# Changing an antibody Fv against a DUF4164 protein

The target, a DUF4164 domain-containing protein from an unclassified Aureimonas: MTTAKNLMNAMDTALDTARAEYRNAVLALATDEERKHEASNRQPANVDSIHHARTRVIALDAAREELARVIEEGASLSSTS

The starting Fv: VH: EVKLVESEGGLVQPGSSMKFSCTASGFTLSVWQMAWVRQVPGKGLEWVANINRDGETIDYLDSLKSRFIISRDNAKNILYLQMSSLKSEDTATYYCARMRSSMNFEYWGQGTTLTVSS VL: DIVMTQSQKFMSTSVGDRVSVTCKASQNIFDFLAWYQQKPGQSPKALIYSADTRLSGVPDRFTGSGSGTDFTLTINNVQSEDLAYFCQQYGSSQWTFGGGTKLEIK

The two are predicted to dock like this:
Amino acid sequence: MTTAKNLMNAMDTALDTARAEYRNAVLALATDEERKHEASNRQPANVDSIHHARTRVIALDAAREELARVIEEGASLSSTS
Amino acid sequence: EVKLVESEGGLVQPGSSMKFSCTASGFTLSVWQMAWVRQVPGKGLEWVANINRDGETIDYLDSLKSRFIISRDNAKNILYLQMSSLKSEDTATYYCARMRSSMNFEYWGQGTTLTVSS
Amino acid sequence: DIVMTQSQKFMSTSVGDRVSVTCKASQNIFDFLAWYQQKPGQSPKALIYSADTRLSGVPDRFTGSGSGTDFTLTINNVQSEDLAYFCQQYGSSQWTFGGGTKLEIK
Repeated sequence: MTTAKNLMNAMDTALDTARAEYRNAVLALATDEERKHEASNRQPANVDSIHHARTRVIALDAAREELARVIEEGASLSSTS
Repeated sequence: EVKLVESEGGLVQPGSSMKFSCTASGFTLSVWQMAWVRQVPGKGLEWVANINRDGETIDYLDSLKSRFIISRDNAKNILYLQMSSLKSEDTATYYCARMRSSMNFEYWGQGTTLTVSS
Repeated sequence: DIVMTQSQKFMSTSVGDRVSVTCKASQNIFDFLAWYQQKPGQSPKALIYSADTRLSGVPDRFTGSGSGTDFTLTINNVQSEDLAYFCQQYGSSQWTFGGGTKLEIK
């Protein structure tokens, strides 16, 4: 069904975006470490941002798995027509 | 139960072509991203290719890209791997795998062995 | 390509022991790391993804840890059927596996 396909596509896109944001958050920490050698003016790495991004990836992965299961169970339930 | 069954392997000569199919049961293929992974005797596991749910996004191991084609028939619940210009280094056990959210290979088939030798 | 190194190809152990299988990535792969178990004559079985998250049905005697480049699979209460373990990275466009660590059970 087109609606189920669209939901799965949207979920796959959300996961890809969440992974990219997580990678970017970790890379921002690495870049901040490299800048320590330049100036007395330093800003601390945002460890909470990294934890939040990772949590989002895990949550979206779990949600995607549940959506797949619901779609498969819904197809099973329609057999009573 | 999730089940993946690869088609029969074989012994072929270098330069030959071969096509594996993987029949899925216990789940709806069109809901899942799929992959092929091979296990080379004495070496180990090597990712071959993955394919998204509708077949529009495909990734290959770079060294195989010109010779291997992954495809899927969602109406029949079958995944395919077409291999051409086979070389002795393609000798391996080939596994069909169901992917978890474009991350890793959660379910694996039983494997099918290709031997490329003169 | 990102090279995944499992420096111990073989490890001797006994039923009931705790062992740690290590995996090192040649580049930062964040936590995009999975662990697999393989028994002789069988296909691999996924144990862990995201470095530390067990798949459904995997016993809690399997624990994953690490991030960046250094990763560990800890196996508590080793069973007679625990044989080979592989790590796999999915942090780049070219996915790669470690060479594997085989447990030799006494």

The site was helical and rich in charge. On the target, Asp61, Glu65 and Glu72 offered acidic groups, Arg19, Arg23, Arg54 and Arg64 offered basic ones, and Met8, Tyr22, Val26, Leu27, Ile58, Ala68 and Ile71 supplied greasier surface.

We'll mark antibody residues HC for heavy chain or LC for light chain, numbered sequentially along each; unmarked residues belong to the target. Every structure and binding effect here came from prediction, with nothing measured. Each trial was compared with the baseline, the best design up to that point.

## Trial 1: HC p.Arg100Leu + HC p.Ser101Thr

These CDR-H3 changes decreased the binder's predicted affinity. HC Arg100 had formed salt bridges with Asp61 and Glu65, while HC Ser101 hydrogen-bonded to Arg19 and Asp61. The variant could not be placed reliably. Leucine cannot pair with acids, a plausible cost, but the threonine may have contributed.

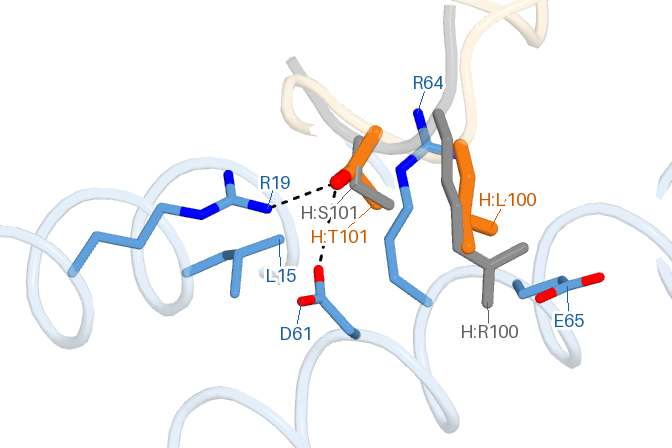
HC p.Arg100Leu + HC p.Ser101Thr near Arg19, Asp61 and Glu65, with old side chains gray, new ones orange and target residues blue. Only one of the repeated predictions is pictured each time, with dashes for its possible hydrogen bonds; the text goes by what most predictions agree on, which may be fewer bonds.

## Trial 2: HC p.Ser102Glu + LC p.Phe32Ile

Binding-wise, this variant was predicted to be impaired. In CDR-L1, LC Phe32 had rested against Arg19, Tyr22 and Arg23, whereas HC Ser102 in CDR-H3 had no stable partner. No dependable pose emerged, so we couldn't separate losing the ring from adding a charge.

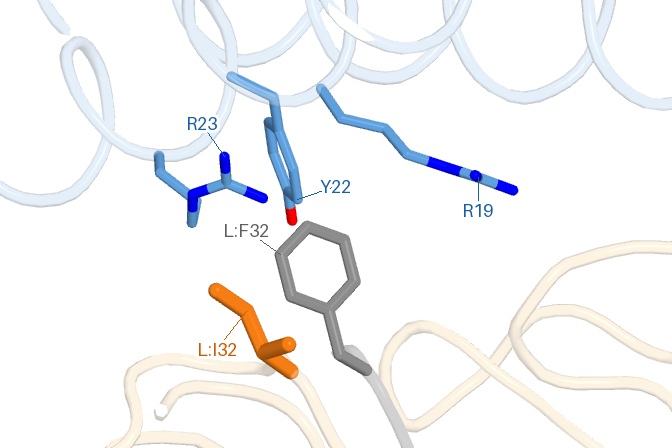
LC p.Phe32Ile beside Arg19, Tyr22 and Arg23.

## Trial 3: LC p.Phe32Tyr + LC p.Tyr49His

This variant was predicted to bind about as well as the baseline. LC Tyr32 kept only the Tyr22 contact. In the framework, LC Tyr49 had hydrogen-bonded to Asp61, which the histidine merely grazed. New contacts from HC Val31 to Glu72 and HC Ser101 to Arg64 may have compensated.

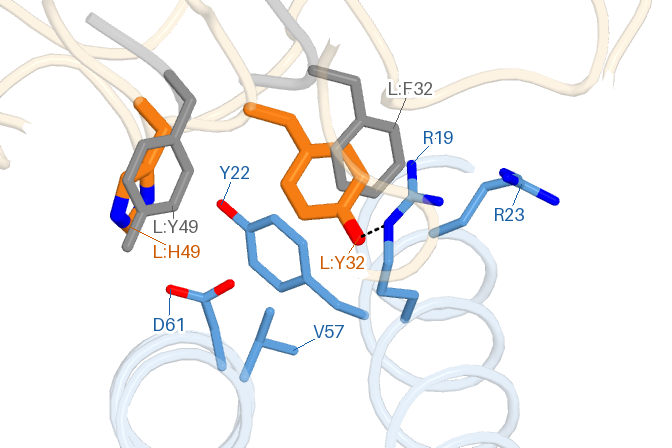
LC p.Phe32Tyr + LC p.Tyr49His with Arg19, Tyr22, Arg23 and Asp61.

## Trial 4: HC p.Trp32Ser + LC p.Phe32Met

The computed binding call for this pair was a large loss. HC Trp32, in CDR-H1, had covered Glu65 and Ala68 and hydrogen-bonded to Glu72. Its ring and that of LC Phe32 went together, and the model found no convincing arrangement. Losing so much flat surface probably hurt, though neither change was isolated.

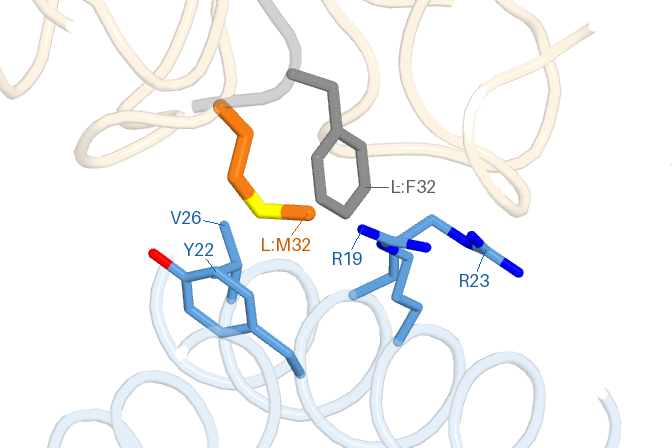
LC p.Phe32Met beside Arg19, Tyr22, Arg23 and Val26.

## Trial 5: HC p.Thr28Ile + HC p.Val31Leu

Predicted affinity increased following these CDR-H1 changes. Both positions kept their backbone hydrogen bonds, HC 28 to Glu72 and HC 31 to Arg64. The isoleucine added packing against Met1 and Glu72, and the leucine reached Ile71 and Glu72 where valine had met Ala68. LC Asp31 also gained a hydrogen bond to Tyr22. Larger aliphatic groups seemed to cover this helix better, and the pair became the baseline.

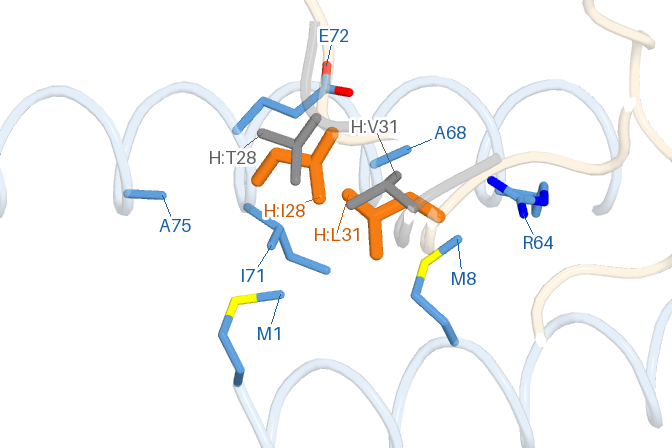
HC p.Thr28Ile + HC p.Val31Leu with Met1, Arg64, Ala68, Ile71 and Glu72.

## Trial 6: HC p.Arg53Lys

This CDR-H2 change increased the binder's modelled affinity and was carried forward. Like the arginine, lysine touched Met8, hydrogen-bonded to Asn9 and paired with Asp12, still near the like-charged Arg64. It added packing against Asn9, but HC Ser101 lost its bonds to Arg19 and Asp61, and HC Met103 left Asp61. The slimmer cation may have fitted better; the contacts alone didn't explain the gain.

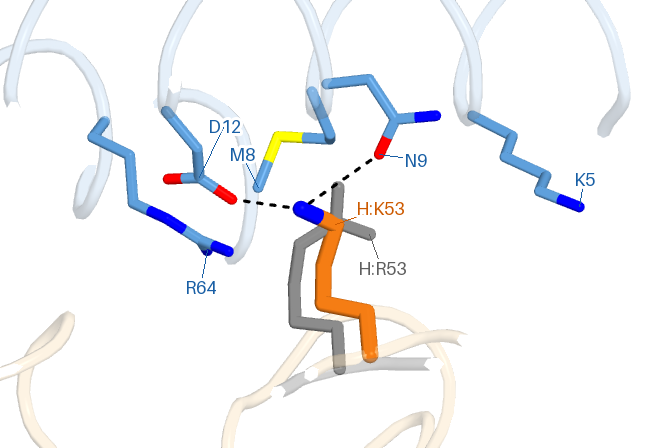
HC p.Arg53Lys among Met8, Asn9, Asp12 and Arg64.

## Trial 7: HC p.Trp32Leu + HC p.Ser101Asp

In predicted binding, this variant was severely impaired, and its pose was uncertain. Leucine could not supply the tryptophan's hydrogen bond to Glu72. HC Ser101 had only brushed Asp12, Leu15, Arg19 and Arg64, so aspartate put a charge into mixed surroundings. Either could have been responsible.

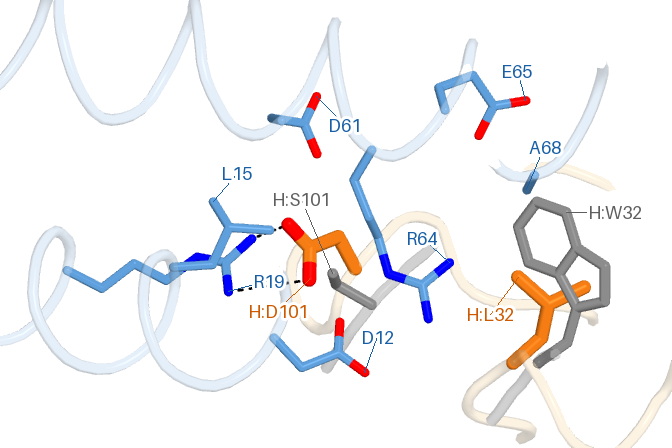
HC p.Trp32Leu + HC p.Ser101Asp with Asp12, Arg19, Arg64, Glu65 and Ala68.

## Trial 8: HC p.Asp54Glu + LC p.Tyr49Phe

This variant was expected to bind about as avidly as the baseline, which stayed in place. HC 54, in CDR-H2, remained peripheral near Asn9. LC Phe49 still leaned on Asp61 but lacked the hydroxyl to bond with it. HC Ser101 regained its own bond to Asp61, perhaps offsetting that loss.

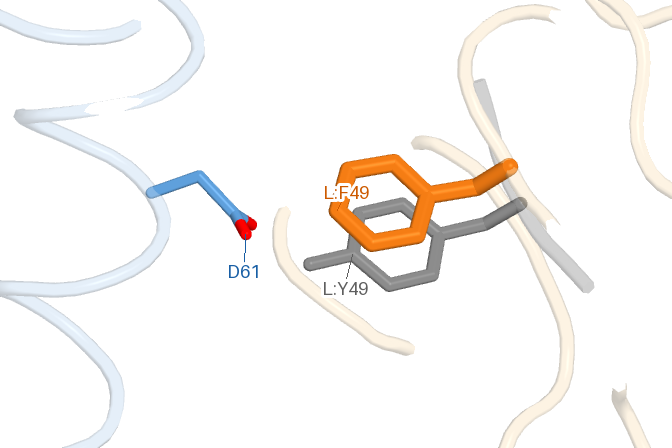
LC p.Tyr49Phe beside Asp61.

## Trial 9: LC p.Gly91Asp

The predicted binding call for this CDR-L3 change was a gain. Glycine had made no lasting contact, whereas aspartate formed a salt bridge with Arg23. HC Leu31 also picked up Met8. Giving a target arginine an acidic partner was the likely benefit, and this became the baseline.

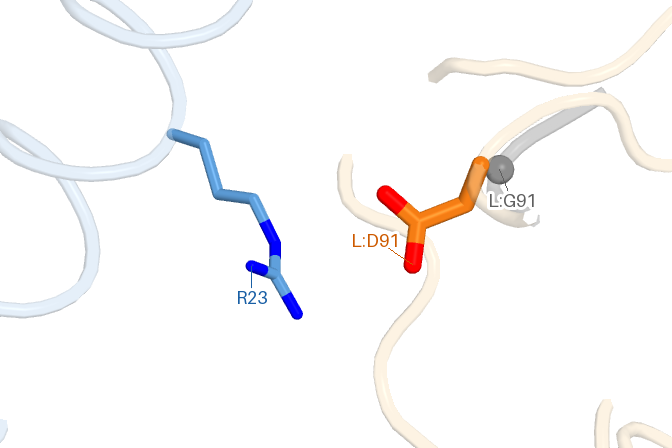
LC p.Gly91Asp beside Arg23.

## Trial 10: HC p.Phe27Tyr + LC p.Tyr49Arg

Computed affinity was roughly maintained following this pair. HC 27, in CDR-H1, skimmed Glu72 with either ring. LC Arg49 exchanged the tyrosine's hydrogen bond and packing for a salt bridge with Asp61, while LC Asp31 lost its bond to Tyr22. A new salt bridge, then, didn't guarantee progress, and the baseline stood.

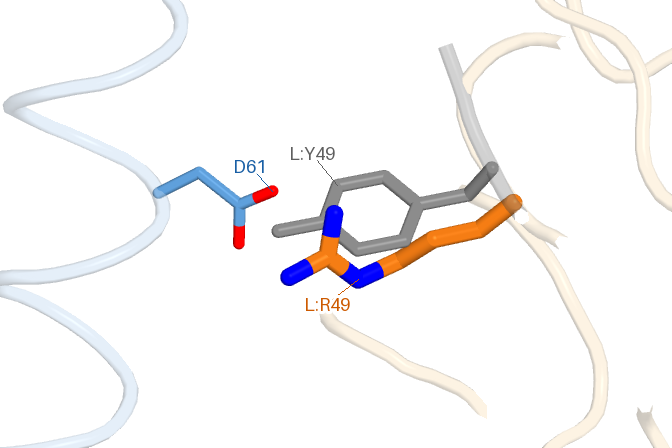
LC p.Tyr49Arg beside Asp61.

## Trial 11: HC p.Trp32Arg

This change decreased the binder's predicted affinity. Arginine formed salt bridges with Glu65 and Glu72, but gave up the tryptophan's packing against Glu65 and Ala68 and sat close to Arg64. HC Leu31 also lost touch with Glu72. This single change suggested that the broad ring was worth more here than charge pairing.

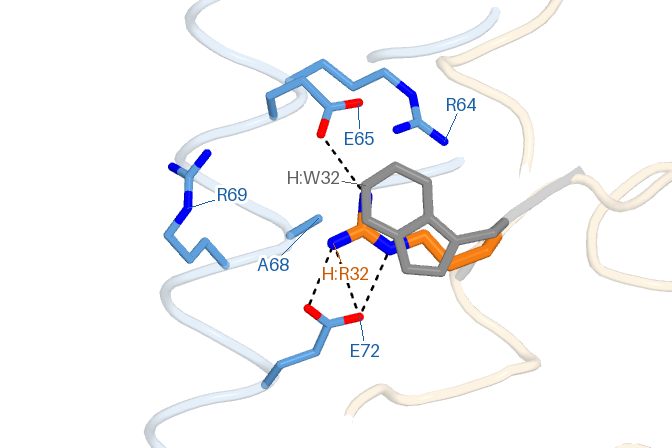
HC p.Trp32Arg among Arg64, Glu65, Ala68 and Glu72.

## Trial 12: HC p.Asp54Ser + LC p.Asp31Glu

Binding-wise, this variant was modelled as impaired. HC 54 lost a faint contact with Lys5. LC Glu31, in CDR-L1, preserved the aspartate's interactions with Tyr22 and Arg54, but LC Asp52 lost its own salt bridge to Arg54. The longer acid may have disturbed that shared arrangement, although the serine couldn't be excluded.

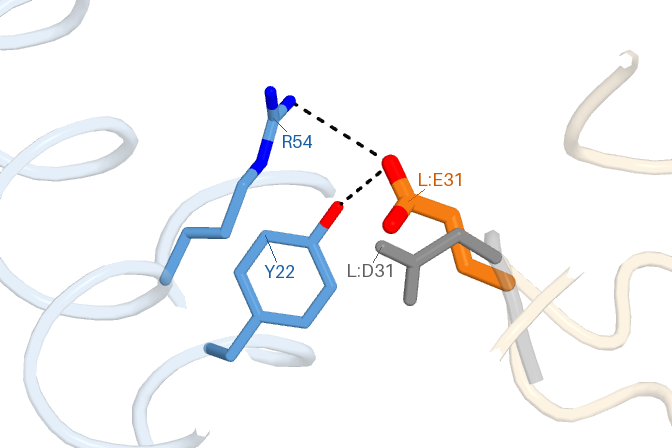
LC p.Asp31Glu with Tyr22 and Arg54.

## Trial 13: HC p.Ile28Arg

This variant was predicted to bind less avidly than the baseline. Arginine kept the backbone bond and packing at Glu72 and reached Ala75, yet formed no salt bridge. Nearby, HC Leu31 lost Glu72, and HC Trp32 lost its Glu65 contact and Glu72 hydrogen bond. The long side chain apparently unsettled its neighbours.

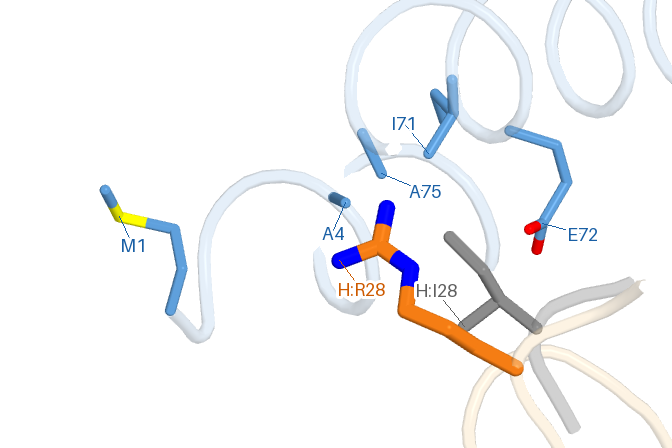
HC p.Ile28Arg near Ile71, Glu72 and Ala75.

## Trial 14: HC p.Phe27His

The modelled binding call for this change was a loss. Histidine actually made fuller contact with Glu72 than phenylalanine had, and HC Arg100 gained packing against Asp61. Those contacts didn't account for the result. Perhaps the larger six-membered ring supported the loop from within.

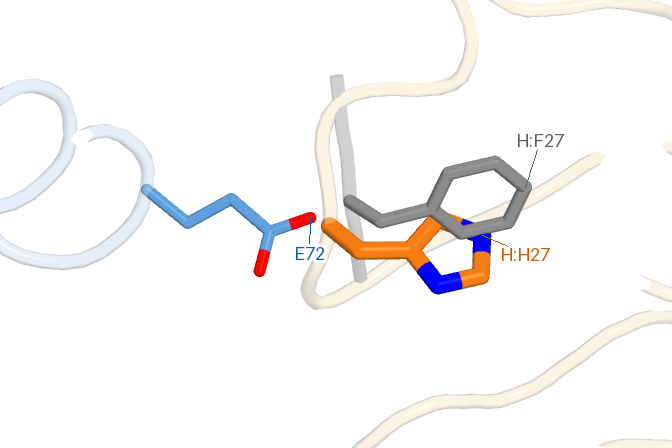
HC p.Phe27His beside Glu72.

## Trial 15: HC p.Phe27Glu + HC p.Arg100Val

Predicted affinity decreased sharply following this pair. HC Glu27 brought a negative charge near Glu72, and HC Val100 still touched Glu65 but gave up the salt bridge to Asp61. LC Tyr49 lost its bond to Asp61 too. Both changes plausibly worsened the fit to this acidic stretch, in shares we couldn't assign.

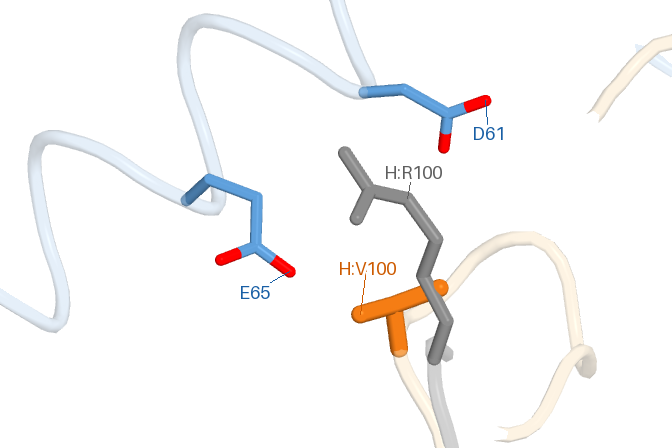
HC p.Arg100Val with Asp61 and Glu65.

## Trial 16: HC p.Ser102Thr + LC p.Thr53Leu

These changes increased the binder's predicted affinity and were kept. HC Ser102 had by now been hydrogen-bonding to Arg19; threonine did so through its backbone and also pressed against Asp61. In CDR-L2, LC Thr53 had scarcely reached Arg54, whereas leucine settled against Ile58. HC Ser101 gained hydrogen bonds to Asp12 and Arg64. Added nonpolar contact may have helped at either position.

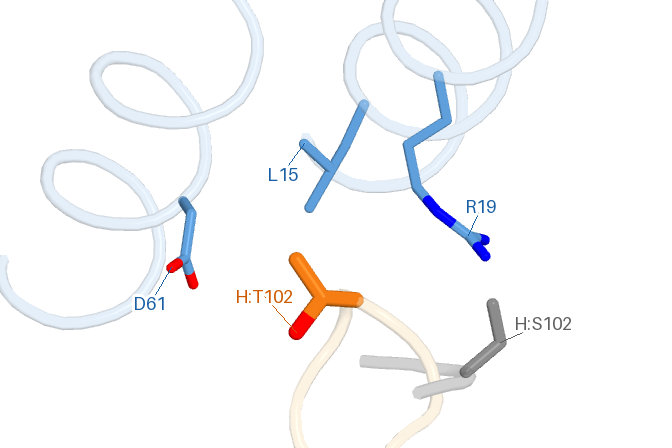
HC p.Ser102Thr with Leu15, Arg19 and Asp61, the old binder overlaid on the new pose.

## The resulting design

The best design carried HC p.Thr28Ile + HC p.Val31Leu + HC p.Arg53Lys + HC p.Ser102Thr + LC p.Thr53Leu + LC p.Gly91Asp. It was predicted to bind far better than the start, with a confidently modelled interface.

Its sequence: VH: EVKLVESEGGLVQPGSSMKFSCTASGFILSLWQMAWVRQVPGKGLEWVANINKDGETIDYLDSLKSRFIISRDNAKNILYLQMSSLKSEDTATYYCARMRSTMNFEYWGQGTTLTVSS VL: DIVMTQSQKFMSTSVGDRVSVTCKASQNIFDFLAWYQQKPGQSPKALIYSADLRLSGVPDRFTGSGSGTDFTLTINNVQSEDLAYFCQQYDSSQWTFGGGTKLEIK

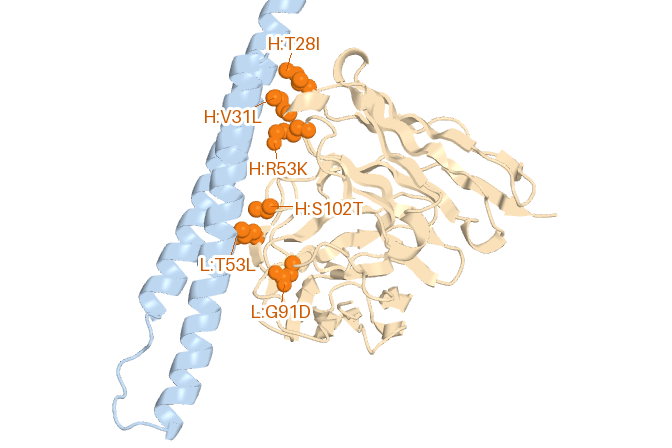
The whole final complex, with the target pale blue, the binder pale orange and side chains differing from the start as orange spheres.

## What this target wanted

The predictions favored tryptophan at HC 32, over Glu65 and Ala68, flanked by aliphatic HC Ile28 and HC Leu31 around Ile71 and Glu72. They also favored an aromatic ring at LC 32 against Tyr22 and, as a pair, HC Thr102 near Asp61 with LC Leu53 on Ile58. LC Phe30 covered Val26 and Leu27 but was never varied.

The favored charges were lysine at HC 53 facing Asp12, arginine at HC 100 facing Asp61 and Glu65, aspartate at LC 91 facing Arg23, and aspartates at LC 31 and LC 52 sharing Arg54. The support for HC 100, LC 31 and LC 32 came only from paired changes, and LC 52 went untested. LC 49 seemed tolerant, accepting histidine, phenylalanine or arginine alongside other changes.

The predictions argued against arginine at HC 28 or HC 32 and histidine at HC 27. Less directly, they discouraged shrinking HC Trp32, neutralizing HC Arg100, or placing acids at HC 27, HC 101 or HC 102. Overall, they favored added packing and charge pairing that left the aromatic contacts in place.